# A minibinder at the surface of a UrcA family protein

Our target is a UrcA family protein from Rhodobacterales, or possibly one domain of it. Its binding site pairs a proline-rich, largely nonpolar loop with a helical face rich in acidic side chains.

The target sequence: MIRFVPLVLLIPALASAQTGTTAMDCVPPLIPQLTASDELIRDYGPELRAEFDQYFDDAQTYIRCLQAASDTARAEVSEVLSAYAAMFPNQ

The starting binder, 93 residues long: DKIAKFILFVKFFLRQLKRTGFISKKTIKKLYRRFNNFQRNSGNKGEYKEILKEIAKLLKDPKIMKKIKKNARHSHFPESLEALKEIIKEELE

Backbone model:
């Protein structure tokens, strides 16, 4: 029992030390075909339309992911700046 | 014409590949970036052949293909995998 209690306590501490989303987590969307022949549109029109619909959804997800990564980076920079100011006071 | 159909079929394949979860996000990003660049450059012949080689490797992996076939049952392109195999046969052989 006592041997497992320290492990459980470490799990909450690891969670509190977790970092947020990084740009490495963000997958850019596939770009739709911006031009198509009359034959391709006639034969694959619904599929071509679906490429645009999927792109719009994936682009929103990608932009939100990048915004979360930016927020994480800003928080890290703020923490580093605070530590630097405490370590090397200019006054 | 032929390149436009290739682009359509490869996008279907790449989306199914991503859905498998067997490929790292880093590798998926690399494939997507290369394919988007190929598409923007109107089918650069060097990139076309390199993309075909990458797809051919993935089509030979039975673990990946088993998962893609399972996931693709609700696709608008049920025949796209066979079309990709035929294009690869024509262009690399």
């Amino acid at each position: 029992m006592i041997r497992f209690v320290p492990l459980v306590l470490l799990i909450p501490a690891l969670a509190s030390a977790q970092t947020g989303t990084t740009a490495m987590d963000c997958v850019p969307p596939l770009i739709p075909q911006l031009t198509a022949s009359d034959e391709l549109i006639r034969d694959y029109g619904p599929e071509l339309r679906a490429e645009f619909d999927q792109y719009f959804d994936d682009a929103q997800t990608y932009i939100r992911c990048l915004q979360a990564a930016s927020d994480t980076a800003r928080a890290e920079v703020s923490e580093v700046l605070s530590a630097y100011a405490a370590m090397f006071p200019n006054q | 014409d032929k390149i436009a159909k290739f682009i359509l079929f490869v996008k279907f394949f790449l989306r199914q590949l991503k859905r498998t979860g067997f490929i790292s996000k880093k590798t998926i990003k690399k494939l997507y970036r290369r394919f988007n660049n190929f598409q923007r450059n109107s089918g650069n012949k060097g990139e076309y052949k390199e993309i075909l080689k990458e797809i051919a490797k993935l089509l030979k992996d039975p673990k990946i293909m088993k998962k893609i076939k399972k996931n693709a049952r609700h696709s608008h392109f049920p025949e796209s995998l066979e079309a990709l195999k035929e294009i690869i046969k024509e262009e690399l052989e």

All structures and changes in binding here are computed, and none comes from a measurement.

At the outset, the binder's first helix spans both parts of the site. Its K5, L8 and F9 lie against target Y44, its K11 pairs with target E51, and its L14 and R15 rest on target L30. The second helix follows the target loop, where binder K29, N36 and Q39 form hydrogen bonds to the backbone. We compare each variant with the current lead, beginning with this design. Substitutions always refer to the binder.

## The two helices facing the site

We begin with K5H and Y32Q, and the variant ranks lower. Binder K5 lies against target Y44, and binder Y32 covers target V27 and L30. The new complex is too uncertain to tell us what replaces those contacts. Glutamine may be a poor cover for a nonpolar patch, but we cannot separate its effect from the histidine's.

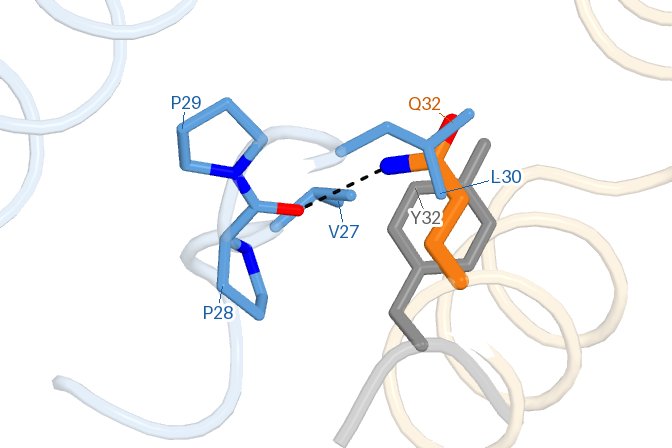
Y32Q beside target V27, P28, P29 and L30, with the old side chain in gray, the new one in orange and target residues in blue. The close-ups each come from a single predicted structure, whose polar contacts are dashed; the text follows the consensus of the predictions, so the two can differ.

Next come R15Q, Y32F, N36H and F77Y, which together are predicted to be tolerated. Binder Q15 still reaches target L30 and Q54, and F32 keeps the tyrosine's contacts, suggesting that the hydroxyl is dispensable. Binder H36 gives up hydrogen bonds to the backbone of target P29 and I31 and leans on P28 and I31, while binder Y77 meets target E47. Gains and losses may cancel, and the lead stands.

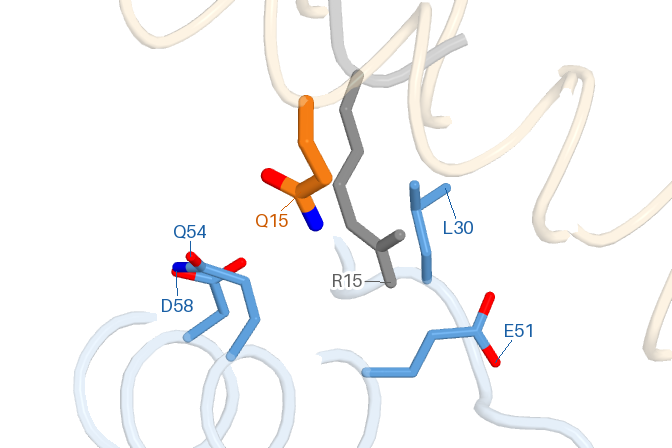
R15Q with target L30, E51, Q54 and D58.

K29S, on its own, is predicted to strengthen binding. The lysine lies along target C26, V27 and P28. Serine keeps the hydrogen bond to the C26 backbone and the contact with V27, and its neighbors gain ground: binder I28 reaches target V27, Y32 reaches P28, and R33 bonds to the C26 backbone. Perhaps the short side chain lets the helix settle against the loop. We carry K29S forward.

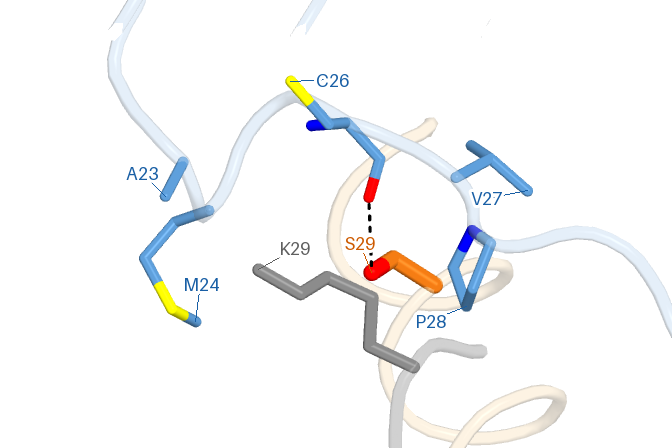
K29S with target M24, C26, V27 and P28.

With I7A and H76N, the ranking is essentially unchanged. Alanine loses most of the isoleucine's contact with target Q33. Binder H76 only grazes target Y44 and E47, and asparagine only grazes E47. Neither original side chain seems to contribute much, and we keep the current lead.

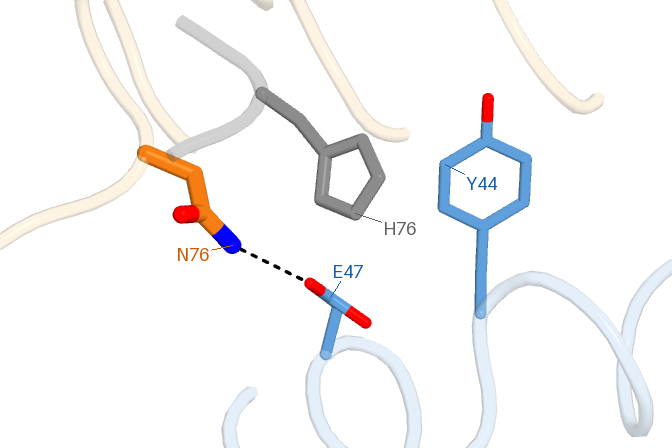
H76N near target Y44 and E47.

## Along the proline-rich loop

S29M with Y32M is predicted to be severely damaging. In the lead, binder S29 bonds to the target's C26 backbone, and Y32 covers target V27, P28 and L30. The variant cannot be placed reliably. A flexible methionine might cover that patch less well than a ring, though either substitution could be responsible.

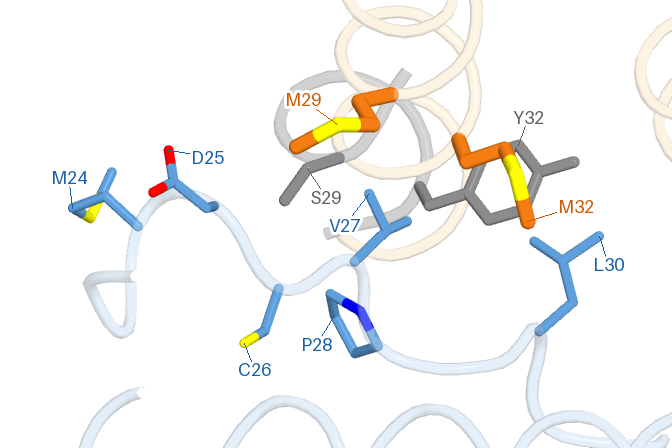
S29M and Y32M with target C26, V27, P28 and L30.

Now consider L14V and N36L: this variant ranks far lower. Binder L14 normally meets target L30, and N36 bonds to the backbone of target P29 and I31. We have no trustworthy structure for the replacements. Valine has less reach and leucine's side chain cannot form hydrogen bonds, but remember that the variant with H36 lost those bonds without a net penalty.

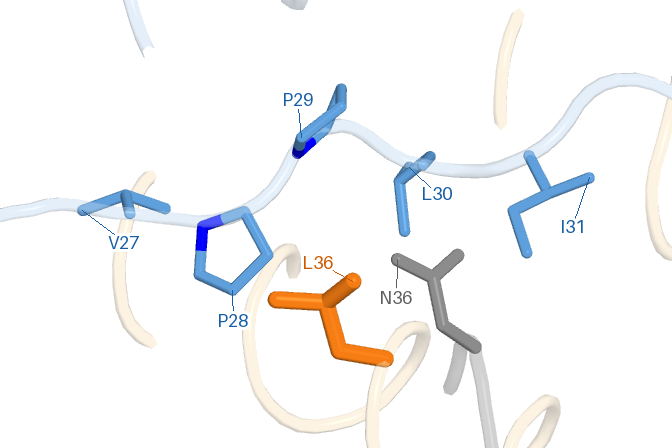
N36L beside target P28, P29, L30 and I31.

K26L leaves predicted binding about where it was. The lysine brushes target M24 and D25, whereas leucine sits against M24, and elsewhere binder L8 reaches target L48. These nonpolar contacts bring no evident gain, so the substitution is not kept.

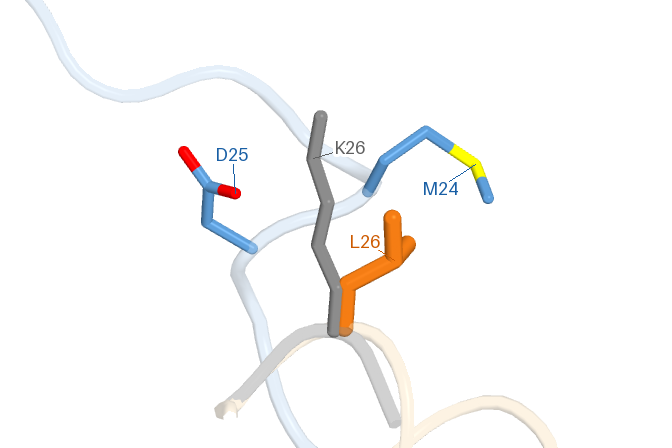
K26L next to target M24 and D25.

For L14K with K18R, the prediction is much weaker binding. The original residues touch target L30 and V27, respectively, and the new arrangement is unresolved. K18R preserves the charge, while L14K brings a charge to a nonpolar contact. Both variants that replace binder L14 fare badly, which makes us suspect that the leucine matters, although neither isolates it.

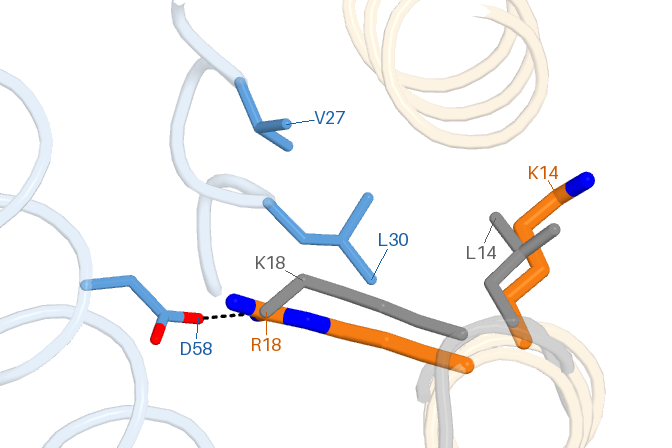
K18R and L14K with target V27, L30 and D58.

## Between the loop and the acidic face

The next variant combines A4G, R33N, Q39N and E47L, and it is superior by the score. Binder G4 keeps the backbone hydrogen bond to target Q33, and N39 keeps the bond to the target's I31 backbone. Binder N33 loses the arginine's bond to target C26 and only skims P28. The binder's own position 47 has no lasting target contact, before or after.

These local changes do not explain the gain. Farther away, binder R15 forms salt bridges with target E51 and D58, which may help, although binder K11 loses its bridge to E51 and binder E79 approaches the like charge of target E47. All four substitutions enter the lead, with no way to divide the credit.

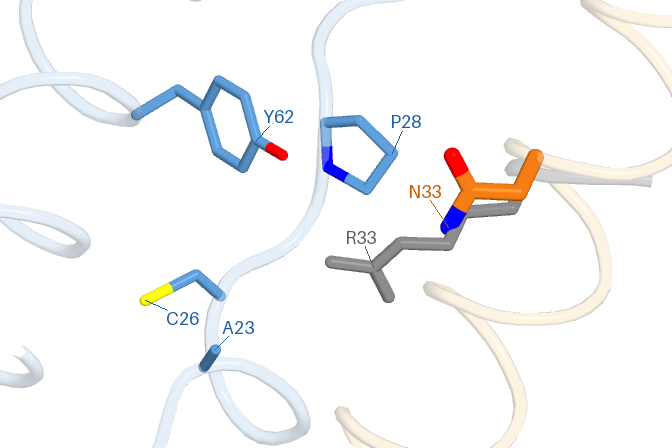
R33N near target C26 and P28.

Y32M paired with N36F is predicted to weaken binding greatly. The pair removes the ring over target V27, P28 and L30, along with the amide that bonds to the backbone of target P29 and I31. No dependable model of the new contacts emerges. Both Y32M and a nonpolar residue at position 36 have appeared in poor variants already, so both remain suspects.

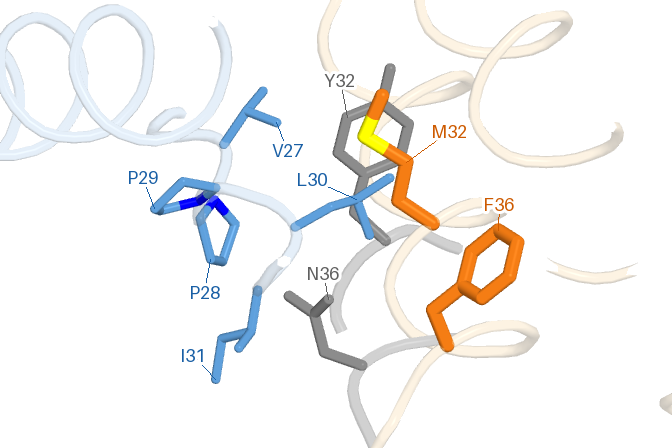
N36F and Y32M with target V27, P28, P29, L30 and I31.

## The amino terminus and the acidic face

D1P ranks lower. In the current lead, binder D1 forms a hydrogen bond with target S37, whereas proline merely brushes target E39. Binder H76 gains a hydrogen bond to target E47, and binder E79 no longer sits near that acid, yet the balance is unfavorable. Losing the polar contact at the terminus is a plausible cause, and D1 stays.

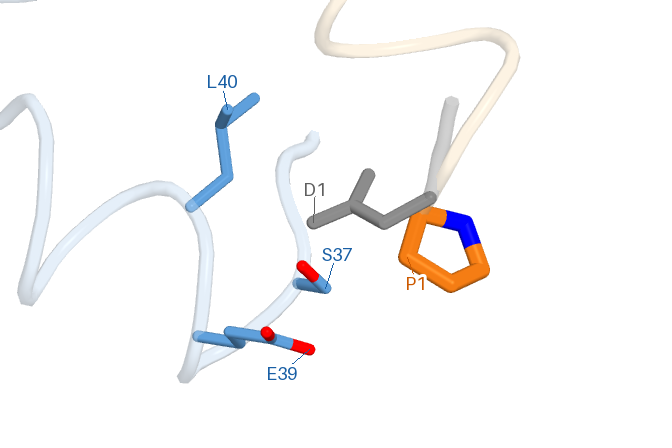
D1P with target S37, E39 and L40.

With R15D, the binder is predicted to bind more weakly. Arginine lies against target L30 and Q54 and forms salt bridges with E51 and D58; aspartate retains only a faint touch on L30. Binder K11 recovers its bridge to target E51, while binder F77 loses contact with target Y44 and E47. Since glutamine was tolerated in an earlier combination, the trouble may be a short, negative side chain facing acids, more than the absence of arginine itself.

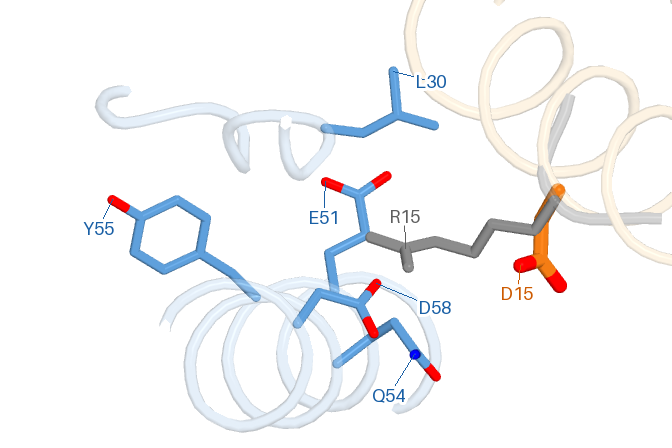
R15D with target L30, E51, Q54 and D58.

K5Y together with H76R is predicted to be advantageous. Where lysine meets only target Y44, tyrosine spreads across E39, L40, D43 and Y44 and forms a hydrogen bond with D43. Where histidine hardly reaches the target, arginine lies along Y44 and E47, bonds to the D43 backbone and makes a salt bridge with E47. Binder K11 also regains its bridge to target E51, though binder F77 loses its contacts.

Both side chains seem suited to a surface that mixes nonpolar patches with acids, since each offers a broad surface and a hydrogen bond donor. We cannot say which matters more, and both go forward.

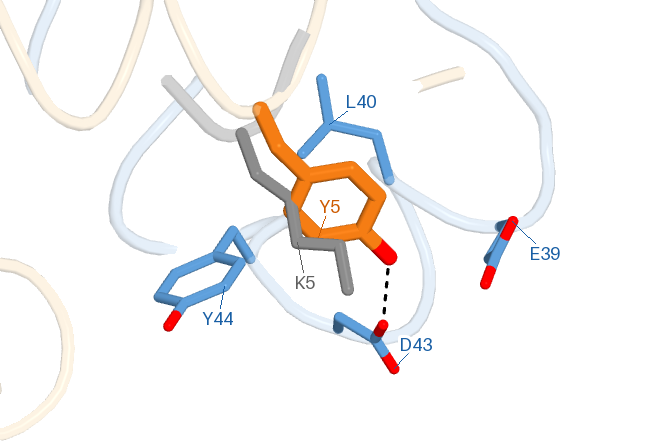
K5Y with target E39, L40, D43 and Y44.

Taking D1H, Y5V, N33T and N39V together gives a variant that is inferior by the score. Binder H1 loses the hydrogen bond to target S37, and V5 retains only target Y44, giving up the bond to D43. Binder T33 has little contact with target P28, and V39 touches target I31 without bonding to its backbone. The combined loss of polar contacts and covered surface probably explains the drop, and the lead is unchanged.

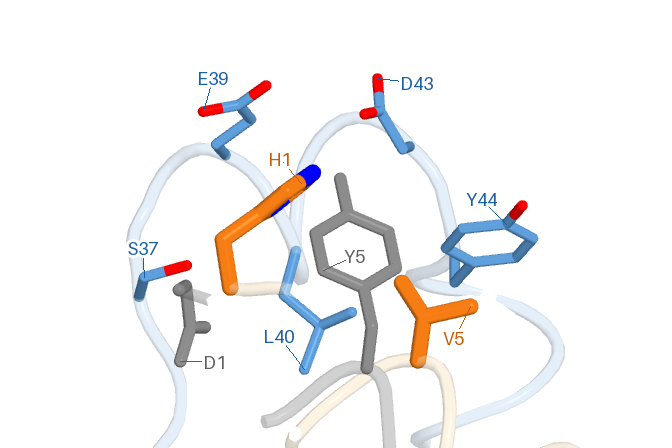
Y5V and D1H with target S37, E39, L40, D43 and Y44.

## Across the loop and its neighboring helix

R15H, K26L, S29V and N33W are predicted to be tolerated as a group. Binder H15 keeps target L30 and trades the arginine's salt bridges for a hydrogen bond to E51. Binder L26 only grazes target M24, V29 keeps V27 but loses the C26 backbone bond, and W33 rests on P28 as asparagine does. These positions appear to have some latitude, but nothing here displaces the lead.

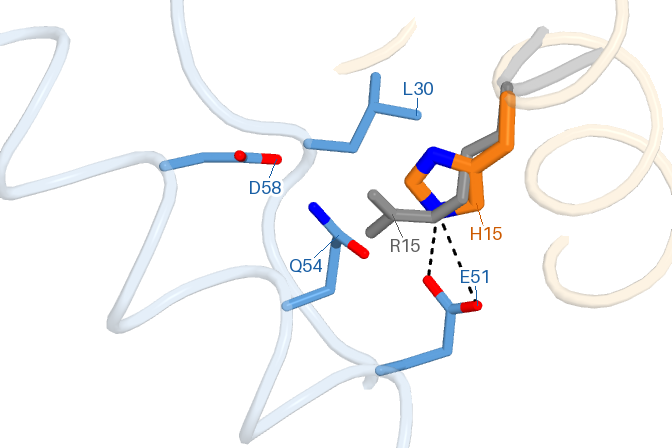
R15H with target L30, E51, Q54 and D58.

When we introduce K11S, K18Y, Y32I and P78K, the variant ranks about level. Serine gives up the lysine's salt bridge to target E51 and its bond to the I31 backbone. Binder Y18 still meets target V27, I32 covers P28 and L30 but not V27, and position 78 stays clear of the target. So an aromatic ring at position 32 is not essential in this setting, and the contacts of K11 can be spared, perhaps because other changes compensate. We keep none of these substitutions.

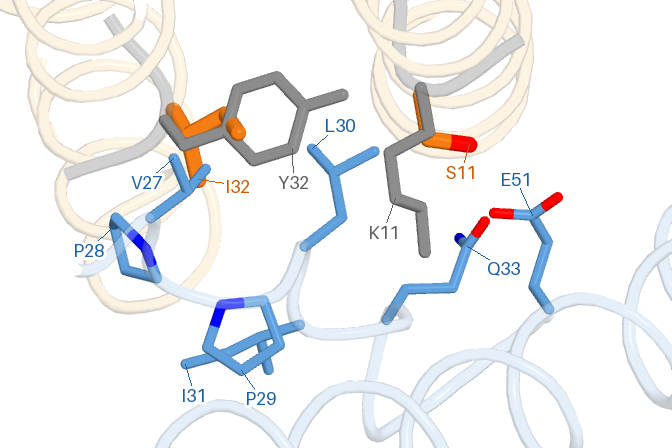
Y32I and K11S with target V27, P28, L30, I31 and E51.

L8Q with S29W is predicted to weaken binding. Leucine sits against target Y44 and L48, while glutamine makes only glancing contacts with Q33, E47, L48 and E51. Tryptophan keeps the bond to the target's C26 backbone and exchanges V27 for M24 and P28. Losing the leucine's nonpolar contact is a reasonable explanation, but the bulk at position 29 may also contribute.

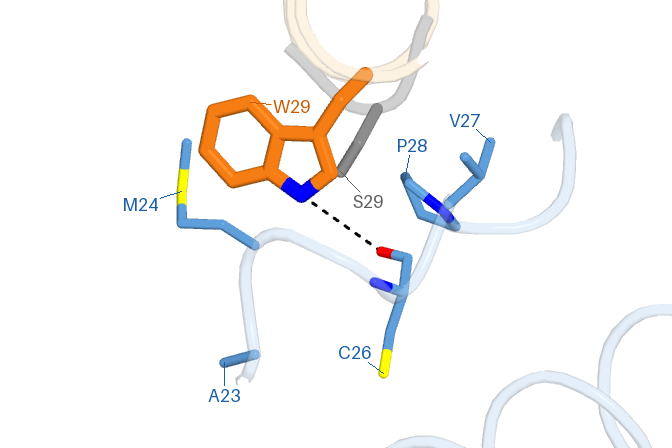
S29W with target M24, C26, V27 and P28.

## The whole interface

The best design overall is the lead that emerged with K5Y and H76R, and it also carries A4G, K29S, R33N, Q39N and E47L. It ranks far higher than the starting binder, and its interface is predicted with confidence.

Its sequence: DKIGYFILFVKFFLRQLKRTGFISKKTISKLYNRFNNFNRNSGNKGLYKEILKEIAKLLKDPKIMKKIKKNARHSRFPESLEALKEIIKEELE

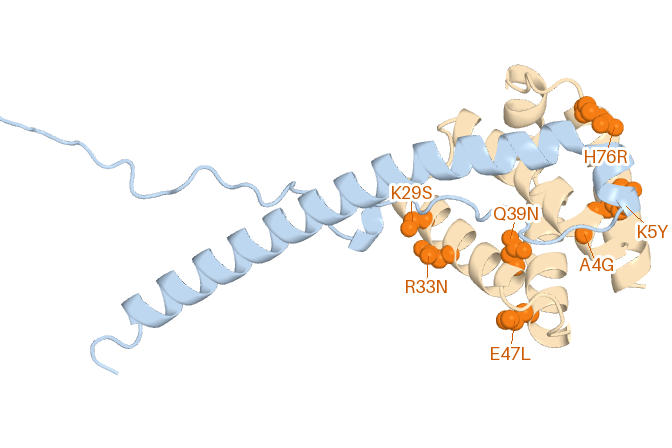
The final complex, with the target in pale blue, the binder in pale orange and side chains that differ from the start as orange spheres.

So what does this target want? Along its loop, the predictions favor nonpolar cover for V27, P28 and L30, supplied by binder L14 and Y32, with phenylalanine or isoleucine tolerated at 32 in combinations. They favor serine over lysine at binder position 29, the only gain traced to a single substitution. Binder N36 and N39 add hydrogen bonds to the loop's backbone, although histidine can be accommodated at 36.

On the helical face, the predictions favor binder L8 against target Y44 and L48, and the pairing of binder Y5 and R76 around target D43, Y44 and E47. Arginine at binder position 15 complements target E51 and D58, with neutral polar residues tolerated in combinations, and binder D1 supplies a hydrogen bond to target S37.

The clearest things to avoid, according to the predictions, are aspartate at binder position 15 and proline at position 1. With less certainty, because these changes never come alone, they also disfavor valine or lysine at 14, methionine or glutamine at 32, leucine or phenylalanine at 36, methionine or tryptophan at 29, histidine or valine at 5, and glutamine at 8.